The site on this HTH HARE-type domain-containing protein from Actinomycetes poses a mixed chemical problem: a binder must cover small nonpolar side chains on helices and adjoining loops while accommodating the acidic residues among them. The binders compared here are variants of one nanobody (VHH). None has been made or assayed, and all structures and binding effects are predictions.

Target sequence: MAERRRPGAVRDSILRAYDAQKKGSELTVAEIRDAVSADLGEDVPSSSVRSYLNINTPDKFIRTARGTYRLVRR

Starting nanobody: QVQLVESGGGLVQPGGSLRLSCAASGFTDDNYVIIWVRQAPGKGPEWIAYIVGPLAGTIDDSTKGRFTISRDNAKNTLYLQMTSLKPEDTALYYCARFNPGRGRIDYRGPGTQVTVSS

In silico complex, binder last:
């Protein structure tokens, strides 16, 4: 509700989480949410993470199992 | 009972390297995130890096490329490898359990002092 988080902060944090892993890593929504929350220092709901992942599947992510996503390699 | 105990601090020259350890015990739940935090006298806490299961990442941009967080699952120990140390890195370093659902730290260790000085 507060105007705290700049546009794209969750996106950038998700991408940083994948950057920290080896290529081809598959991450769950729970793992990503926890990493993003730590990275941003606040509670980031699973729904925010899930929304970003789903909107960008299959363009940026591949869903490899229920709740598990891999970043598409360029 | 949950315990986080840091070690490996000390006096080091500028440009030097140091590896800090965080021995974790008593954890029965993987819902929490472990972070490295530092605090210099007269300054607020700075969050350095995190580990969530197999994930590790950098929080603080000023230490990116110089500090690396890692984990030895066999020993239930986390490490902060520091290189290219500067006087500005002088601080008390501690590991802490971050609760993502509450957006805050709910437990921390006593810390280990790192002093970077000629």
């Amino acid at each position: 509700m507060a105007e705290r988080r700049r546009p794209g902060a969750v996106r950038d944090s998700i991408l940083r989480a994948y950057d920290a892993q080896k290529k081809g890593s598959e991450l769950t929504v729970a793992e990503i949410r926890d990493a993003v929350s730590a990275d941003l220092g606040e509670d980031v709901p699973s729904s925010s993470v899930r929304s970003y992942l789903n909107i960008n599947t299959p363009d940026k992510f591949i869903r490899t199992a229920r709740g598990t996503y891999r970043l598409v390699r360029r | 009972q949950v315990q986080l105990v840091e070690s490996g601090g000390g006096l080091v020259q500028p440009g030097g390297s140091l590896r800090l350890s965080c021995a974790a015990s008593g954890f029965t739940d993987d819902n929490y995130v472990i972070i490295w935090v530092r605090q210099a006298p007269g300054k607020g806490p700075e969050w350095i890096a995190y580990i969530v299961g197999p994930l590790a990442g950098t929080i603080d941009d000023s230490t990116k490329g110089r500090f690396t967080i890692s984990r030895d699952n066999a020993k239930n120990t986390l490490y902060l490898q520091m290189t290219s140390l500067k006087p500005e890195d002088t601080a008390l370093y501690y590991c802490a359990r971050f609760n993502p659902g509450r957006g805050r730290i709910d437990y921390r260790g006593p810390g280990t002092q790192v002093t970077v000085s000629s």

Numbering is sequential along each chain and follows no antibody scheme. At the start, binder CDR2 residues Tyr50, Val52, Leu55 and Ile59 together cover target Gln21, Leu27, Glu31, Asp34, Ala35, Ala38 and Asp39, and the backbone of binder Ala56 hydrogen-bonds to target Gln21. In CDR3, Phe98 and Pro100 cover target Arg33, Asp34, Ser37 and Ala38. CDR1 Val33 meets target Asp34, and framework Trp47 rests on target Gly41.

Round 1 introduces p.Gly101Val in CDR3, where glycine grazes target Arg33 and Asp43. As a variant of the starting design, p.Gly101Val is predicted to be a far weaker binder. No reliable pose emerges. This position may need glycine's small size or backbone freedom, both of which branched valine lacks.

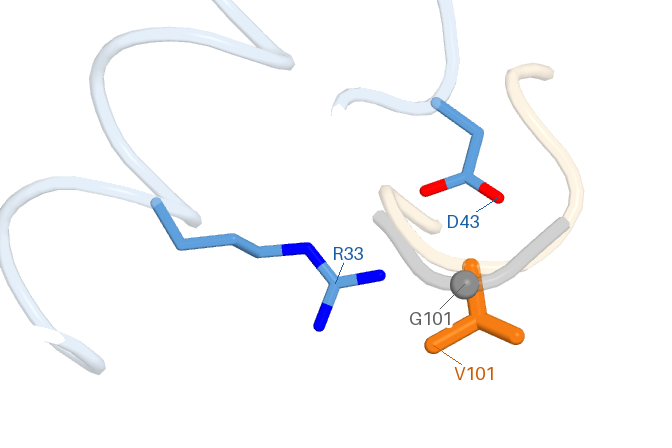
Close-up of p.Gly101Val, with the old residue in gray, the new side chain in orange and target Arg33 and Asp43 in blue. Dashes in these pictures mark polar contacts in a single prediction; a bond that most other predictions lack is treated as absent in the text.

Round 2 tests p.Pro54Lys/p.Pro100Phe. Binder Pro54 lightly contacts target Gln21 and Glu31, while Pro100 lies against target Arg33 and Asp34. What the pair does to predicted binding is weaken it greatly. The binder cannot be placed with confidence. Losing proline's compact, rigid ring in CDR3 may matter, but neither substitution is isolated.

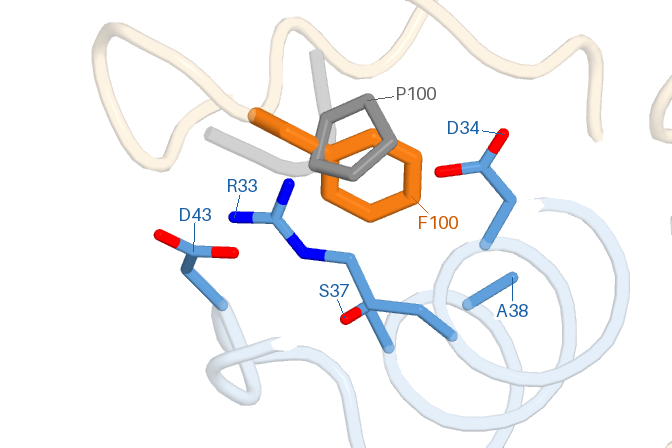
The p.Pro100Phe substitution with target Arg33, Asp34, Ser37, Ala38 and Asp43.

Round 3 makes p.Pro54Arg/p.Thr58Ile in CDR2, where Pro54 skims target Gln21 and Glu31, and Thr58 skims target Asp39. The pair leaves the modelled hold on the target tighter than the starting design's. Binder Arg54 forms a salt bridge with target Glu31 and a hydrogen bond to the backbone of target Glu26, while Ile58 remains in marginal contact with Asp39. Arginine's charged, hydrogen-donating tip plausibly suits this acidic patch, although the two effects are not separated. Both substitutions are carried forward.

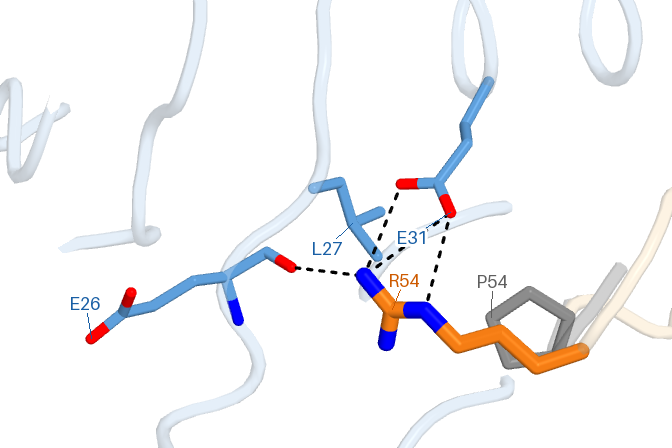
The p.Pro54Arg substitution with target Glu26, Leu27 and Glu31.

Round 4 applies p.Phe98Leu/p.Pro100Glu. Binder Phe98 now covers target Ser37, Ala38 and Gly41, and Pro100 covers target Arg33 and Asp34. As a variant of the best design so far, this is computed to be a much weaker binder. It has no dependable pose, perhaps because leucine offers less packing surface or because glutamate brings negative charge near target Asp34.

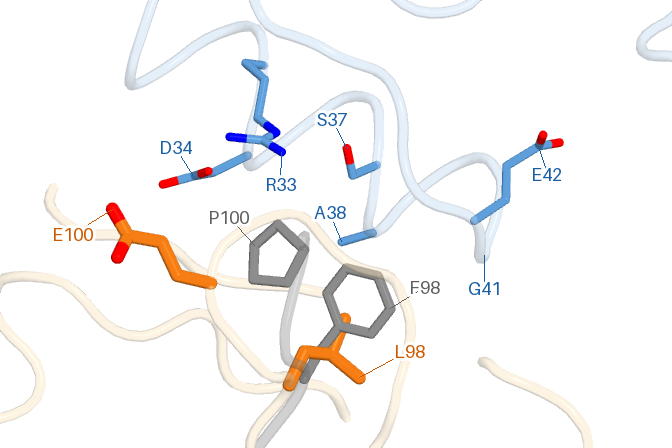
The p.Phe98Leu/p.Pro100Glu variant laid onto the earlier pose, with target Arg33, Asp34, Ser37, Ala38 and Gly41.

Round 5 combines p.Ile59Arg/p.Phe98Trp, replacing binder Ile59, which rests on target Asp39, and Phe98, which covers target Ser37, Ala38 and Gly41. The predicted effect on binding is to weaken it sharply. No credible complex results. Two longer or bulkier side chains may disrupt a close fit, though their shares are unknown.

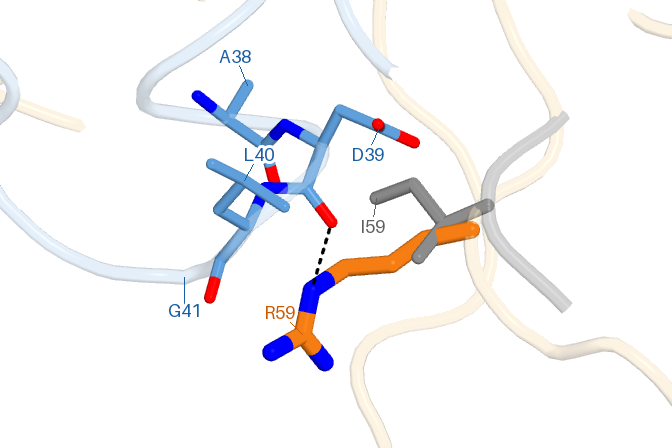
The p.Ile59Arg substitution with target Ala38, Asp39, Leu40 and Gly41.

Round 6 introduces p.Arg54Val/p.Leu55Arg. Binder Arg54 bonds to target Glu26 and Glu31, and Leu55 nestles against target Gln21, Leu27 and Glu31. The pair leaves the expected hold far looser than in the best design so far. The pose is uncertain. Valine cannot form the salt bridge, and moving the positive charge one position along probably sacrifices leucine's nonpolar fit as well.

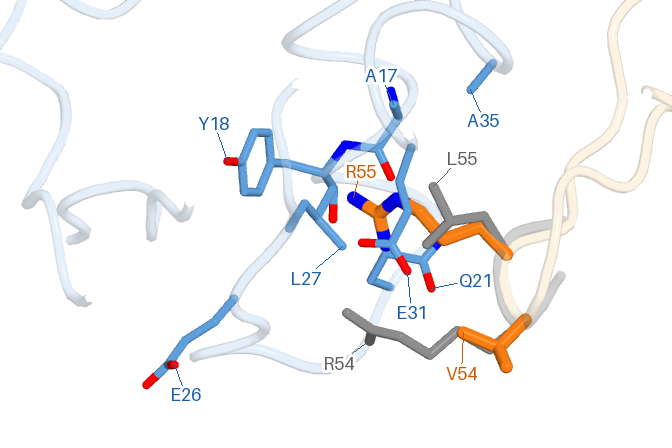
The p.Arg54Val/p.Leu55Arg variant laid onto the earlier pose, with target Gln21, Glu26, Leu27 and Glu31.

Round 7 tests p.Ile59His, at the binder isoleucine lying against target Asp39. Relative to the best design so far, the variant is predicted to be a far weaker binder. Its contacts cannot be reliably assigned, but a flat, polar ring may be a poor replacement for branched aliphatic packing.

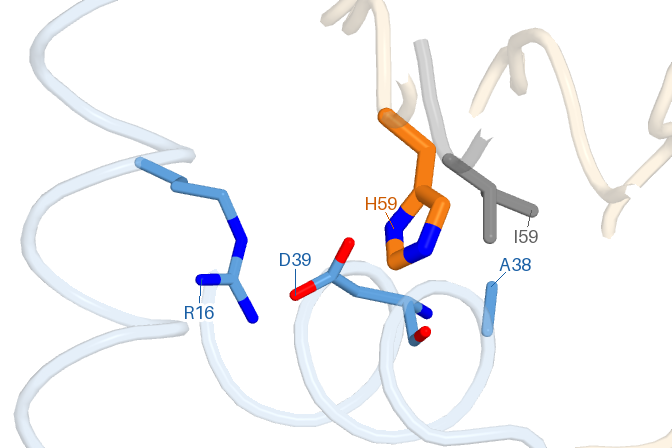
The p.Ile59His substitution with target Arg16, Ala38 and Asp39.

Round 8 makes p.Val52Leu in CDR2, where valine contacts target Asp34. What this does to computed binding is weaken it. Leu52 reaches target Glu31, Asp34 and Ala35, but binder Val33 loses target Asp34 and binder Pro100 loses target Arg33. The extra carbon seems to gain local contact by displacing other parts of the interface.

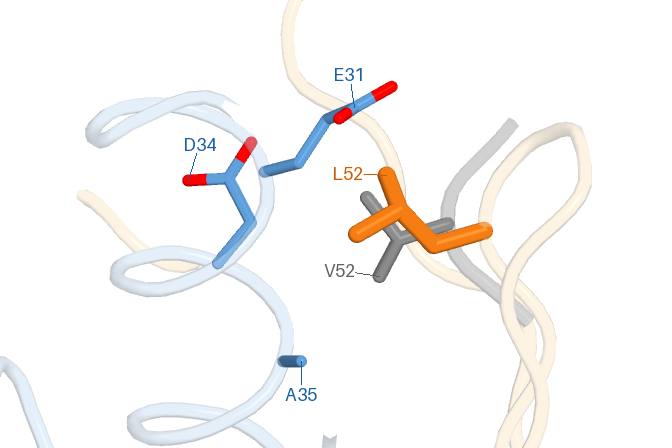
The p.Val52Leu substitution with target Glu31, Asp34 and Ala35.

Round 9 introduces p.Asn31Ser at a CDR1 position with no persistent target contact. It leaves the predicted hold about as it is in the best design so far. Serine likewise makes no steady contact, which may explain the indifference, and it is not retained.

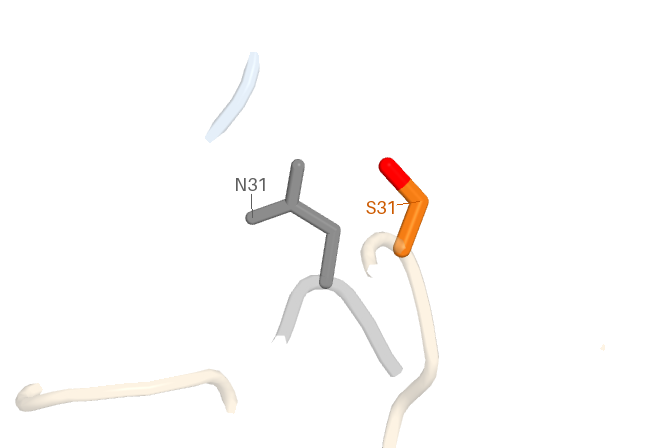
The p.Asn31Ser substitution, with no target residue close enough to draw.

Round 10 tests p.Asp29Ile, at another CDR1 position without lasting target contact. As a variant of the best design so far, it is predicted to be a stronger binder and is carried forward. Ile29 does not engage the target either, but binder Val52 and Leu55 both gain packing against target Ala35. The benefit appears indirect, perhaps through loop positioning or the removal of a negative charge from a binder facing an acidic site.

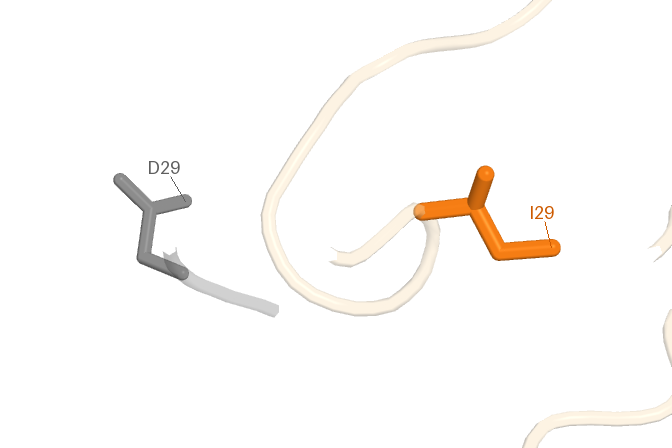
The p.Asp29Ile substitution, with the old binder laid onto the new pose and no target residue near enough to draw.

Round 11 applies p.Leu55Trp to the binder leucine seated among target Gln21, Leu27, Glu31 and Ala35. Its modelled effect is to weaken binding severely. No trustworthy pose is found, suggesting that the indole is too large for the space leucine fills.

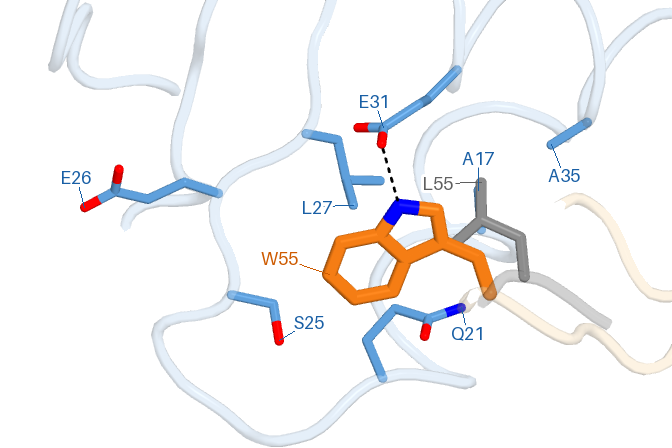
The p.Leu55Trp substitution with target Gln21, Leu27, Glu31, Ala35 and their neighbours.

Round 12 makes p.Phe98Ala/p.Pro100Asn, replacing the CDR3 residues that together cover target Arg33, Asp34, Ser37, Ala38 and Gly41. The pair leaves the computed hold much looser than in the best design so far. The binder finds no well-defined placement. Removing both rings probably costs packing surface and loop rigidity.

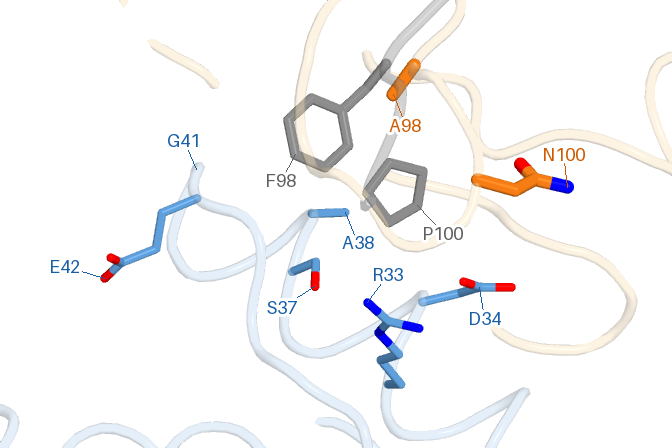
The p.Phe98Ala/p.Pro100Asn pair with target Arg33, Asp34, Ser37, Ala38 and Gly41.

Round 13 introduces p.Ala56Pro in CDR2, where alanine now only brushes target Ala20. This variant of the best design so far is predicted to be a far weaker binder. Pro56 meets target Gln21, and binder Trp47 and Ile58 gain contact with target Ala38 and Ala20, respectively. However, binder Arg54 loses its salt bridge and hydrogen bond, and Leu55 loses target Gln21. Proline's constrained backbone likely reshapes the loop at the expense of more valuable interactions.

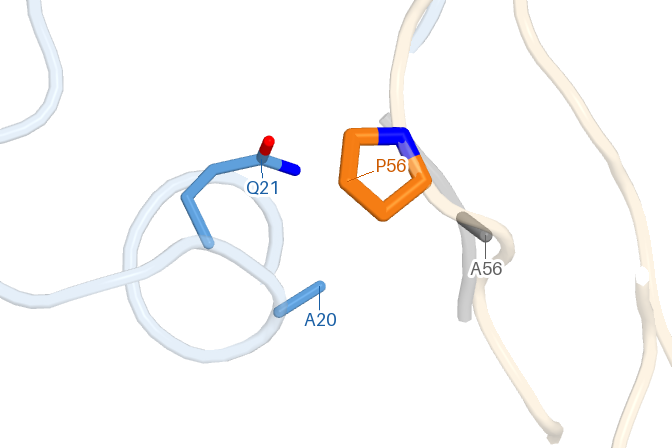
The p.Ala56Pro substitution with target Ala20 and Gln21, the old binder laid onto the new pose.

Round 14 repeats p.Ile59His, now with binder Ile29 present and Ile59 still against target Asp39. What it does to predicted binding is weaken it greatly. This time His59 contacts Asp39 and hydrogen-bonds to its side chain and backbone. Binder Trp47 gains a hydrogen bond to the backbone of target Ala38 and binder Phe98 reaches target Glu42, while binder Val33 loses target Asp34. The new bonds may not repay the cost of stripping water from polar groups.

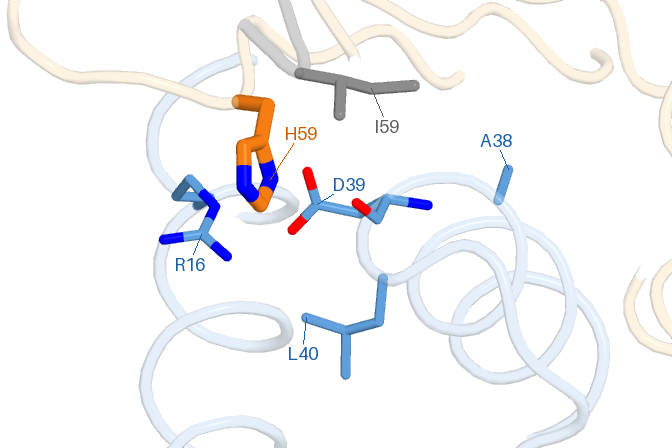
The p.Ile59His substitution with target Arg16, Ala38, Asp39 and Leu40.

Round 15 tests p.Leu55Asn/p.Gly103Lys. Binder Leu55 contacts target Gln21, Leu27, Glu31 and Ala35, while Gly103 grazes target Gly41, Glu42 and Asp43. The pair leaves the modelled hold far looser than in the best design so far. No convincing pose remains. Polar asparagine may forfeit leucine's packing, or lysine may crowd CDR3 despite the nearby acids.

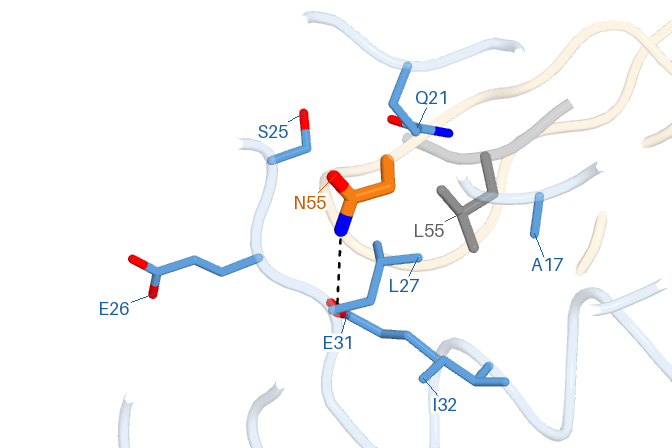
The p.Leu55Asn substitution with target Gln21, Leu27, Glu31 and their neighbours.

Round 16 makes p.Ile59Arg alone, again replacing the binder isoleucine on target Asp39. As a variant of the best design so far, it is expected to be a much weaker binder. Arg59 hydrogen-bonds to the Asp39 backbone, but gives up the packing and forms no salt bridge. As with histidine, polar bonding seems a poor exchange for isoleucine's shape.

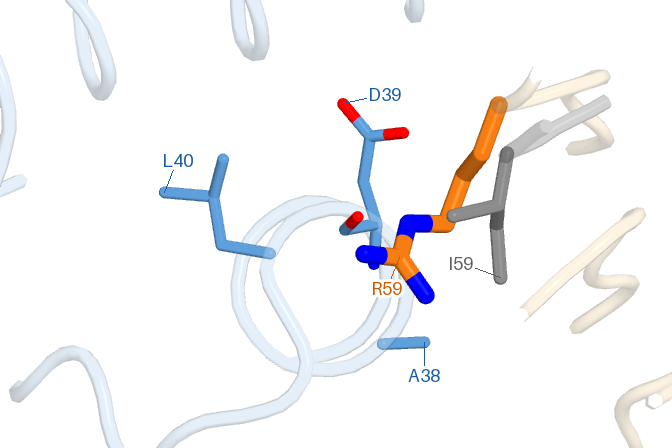
The p.Ile59Arg substitution with target Ala38, Asp39 and Leu40.

Round 17 introduces p.Ile34Met in CDR1, where isoleucine has no sustained target contact. Its predicted effect on binding is to strengthen it, and it is carried forward. Met34 makes no steady contact either, so the contacts do not explain the gain.

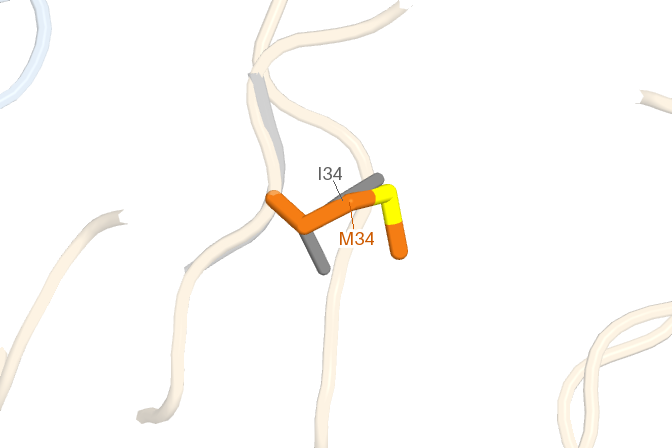
The p.Ile34Met substitution, with no target residue close enough to draw.

Round 18 applies p.Val33Asn/p.Ala56His. Binder Val33 rests on target Asp34, and Ala56 just reaches target Ala20. The pair leaves the predicted hold far looser than in the best design so far. The complex cannot be modelled reliably. Added polarity at the first position or added bulk at the second could be responsible.

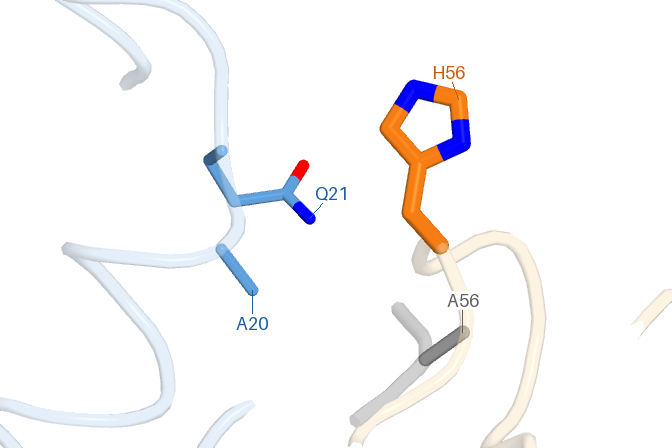
The p.Ala56His substitution with target Ala20 and Gln21, the variant laid onto the earlier pose.

The best design overall comes from round 17 and carries p.Asp29Ile/p.Ile34Met/p.Pro54Arg/p.Thr58Ile. It is predicted to bind far better than the start, with a confidently modelled interface.

Final nanobody: QVQLVESGGGLVQPGGSLRLSCAASGFTIDNYVMIWVRQAPGKGPEWIAYIVGRLAGIIDDSTKGRFTISRDNAKNTLYLQMTSLKPEDTALYYCARFNPGRGRIDYRGPGTQVTVSS

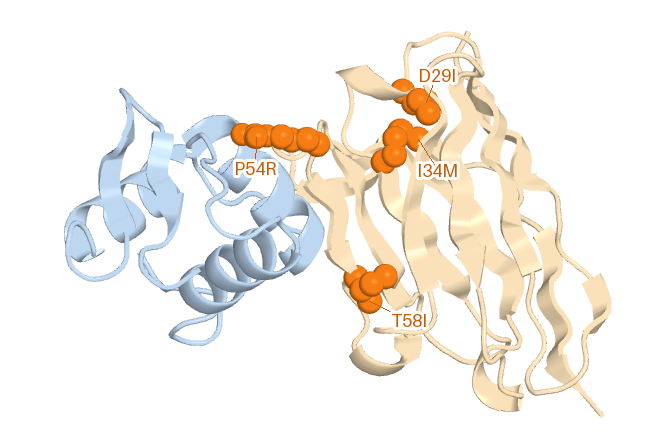
The whole final complex, with the target in pale blue, the binder in pale orange and the side chains that differ from the start as orange spheres.

For this target, the predictions favor closely sized, mostly nonpolar side chains together with a well-placed positive charge. Binder Arg54, introduced alongside Ile58, supplies that charge to target Glu31 and bonds to the backbone of target Glu26. Aliphatic packing comes from binder Val33, Val52, Leu55 and Ile59, aromatic surface from Trp47, Tyr50 and Phe98, and a compact ring from Pro100. The evidence is most direct for valine over leucine at 52, leucine over tryptophan at 55, and isoleucine over histidine or arginine at 59. Val33, Phe98 and Pro100 change only in pairs, and Trp47 and Tyr50 are never varied. Away from the contacts, the predictions favor binder Ile29 and Met34. They disfavor extra bulk at binder positions 52, 55 and 101, proline at 56, and polar replacements at 59, even when these add hydrogen bonds.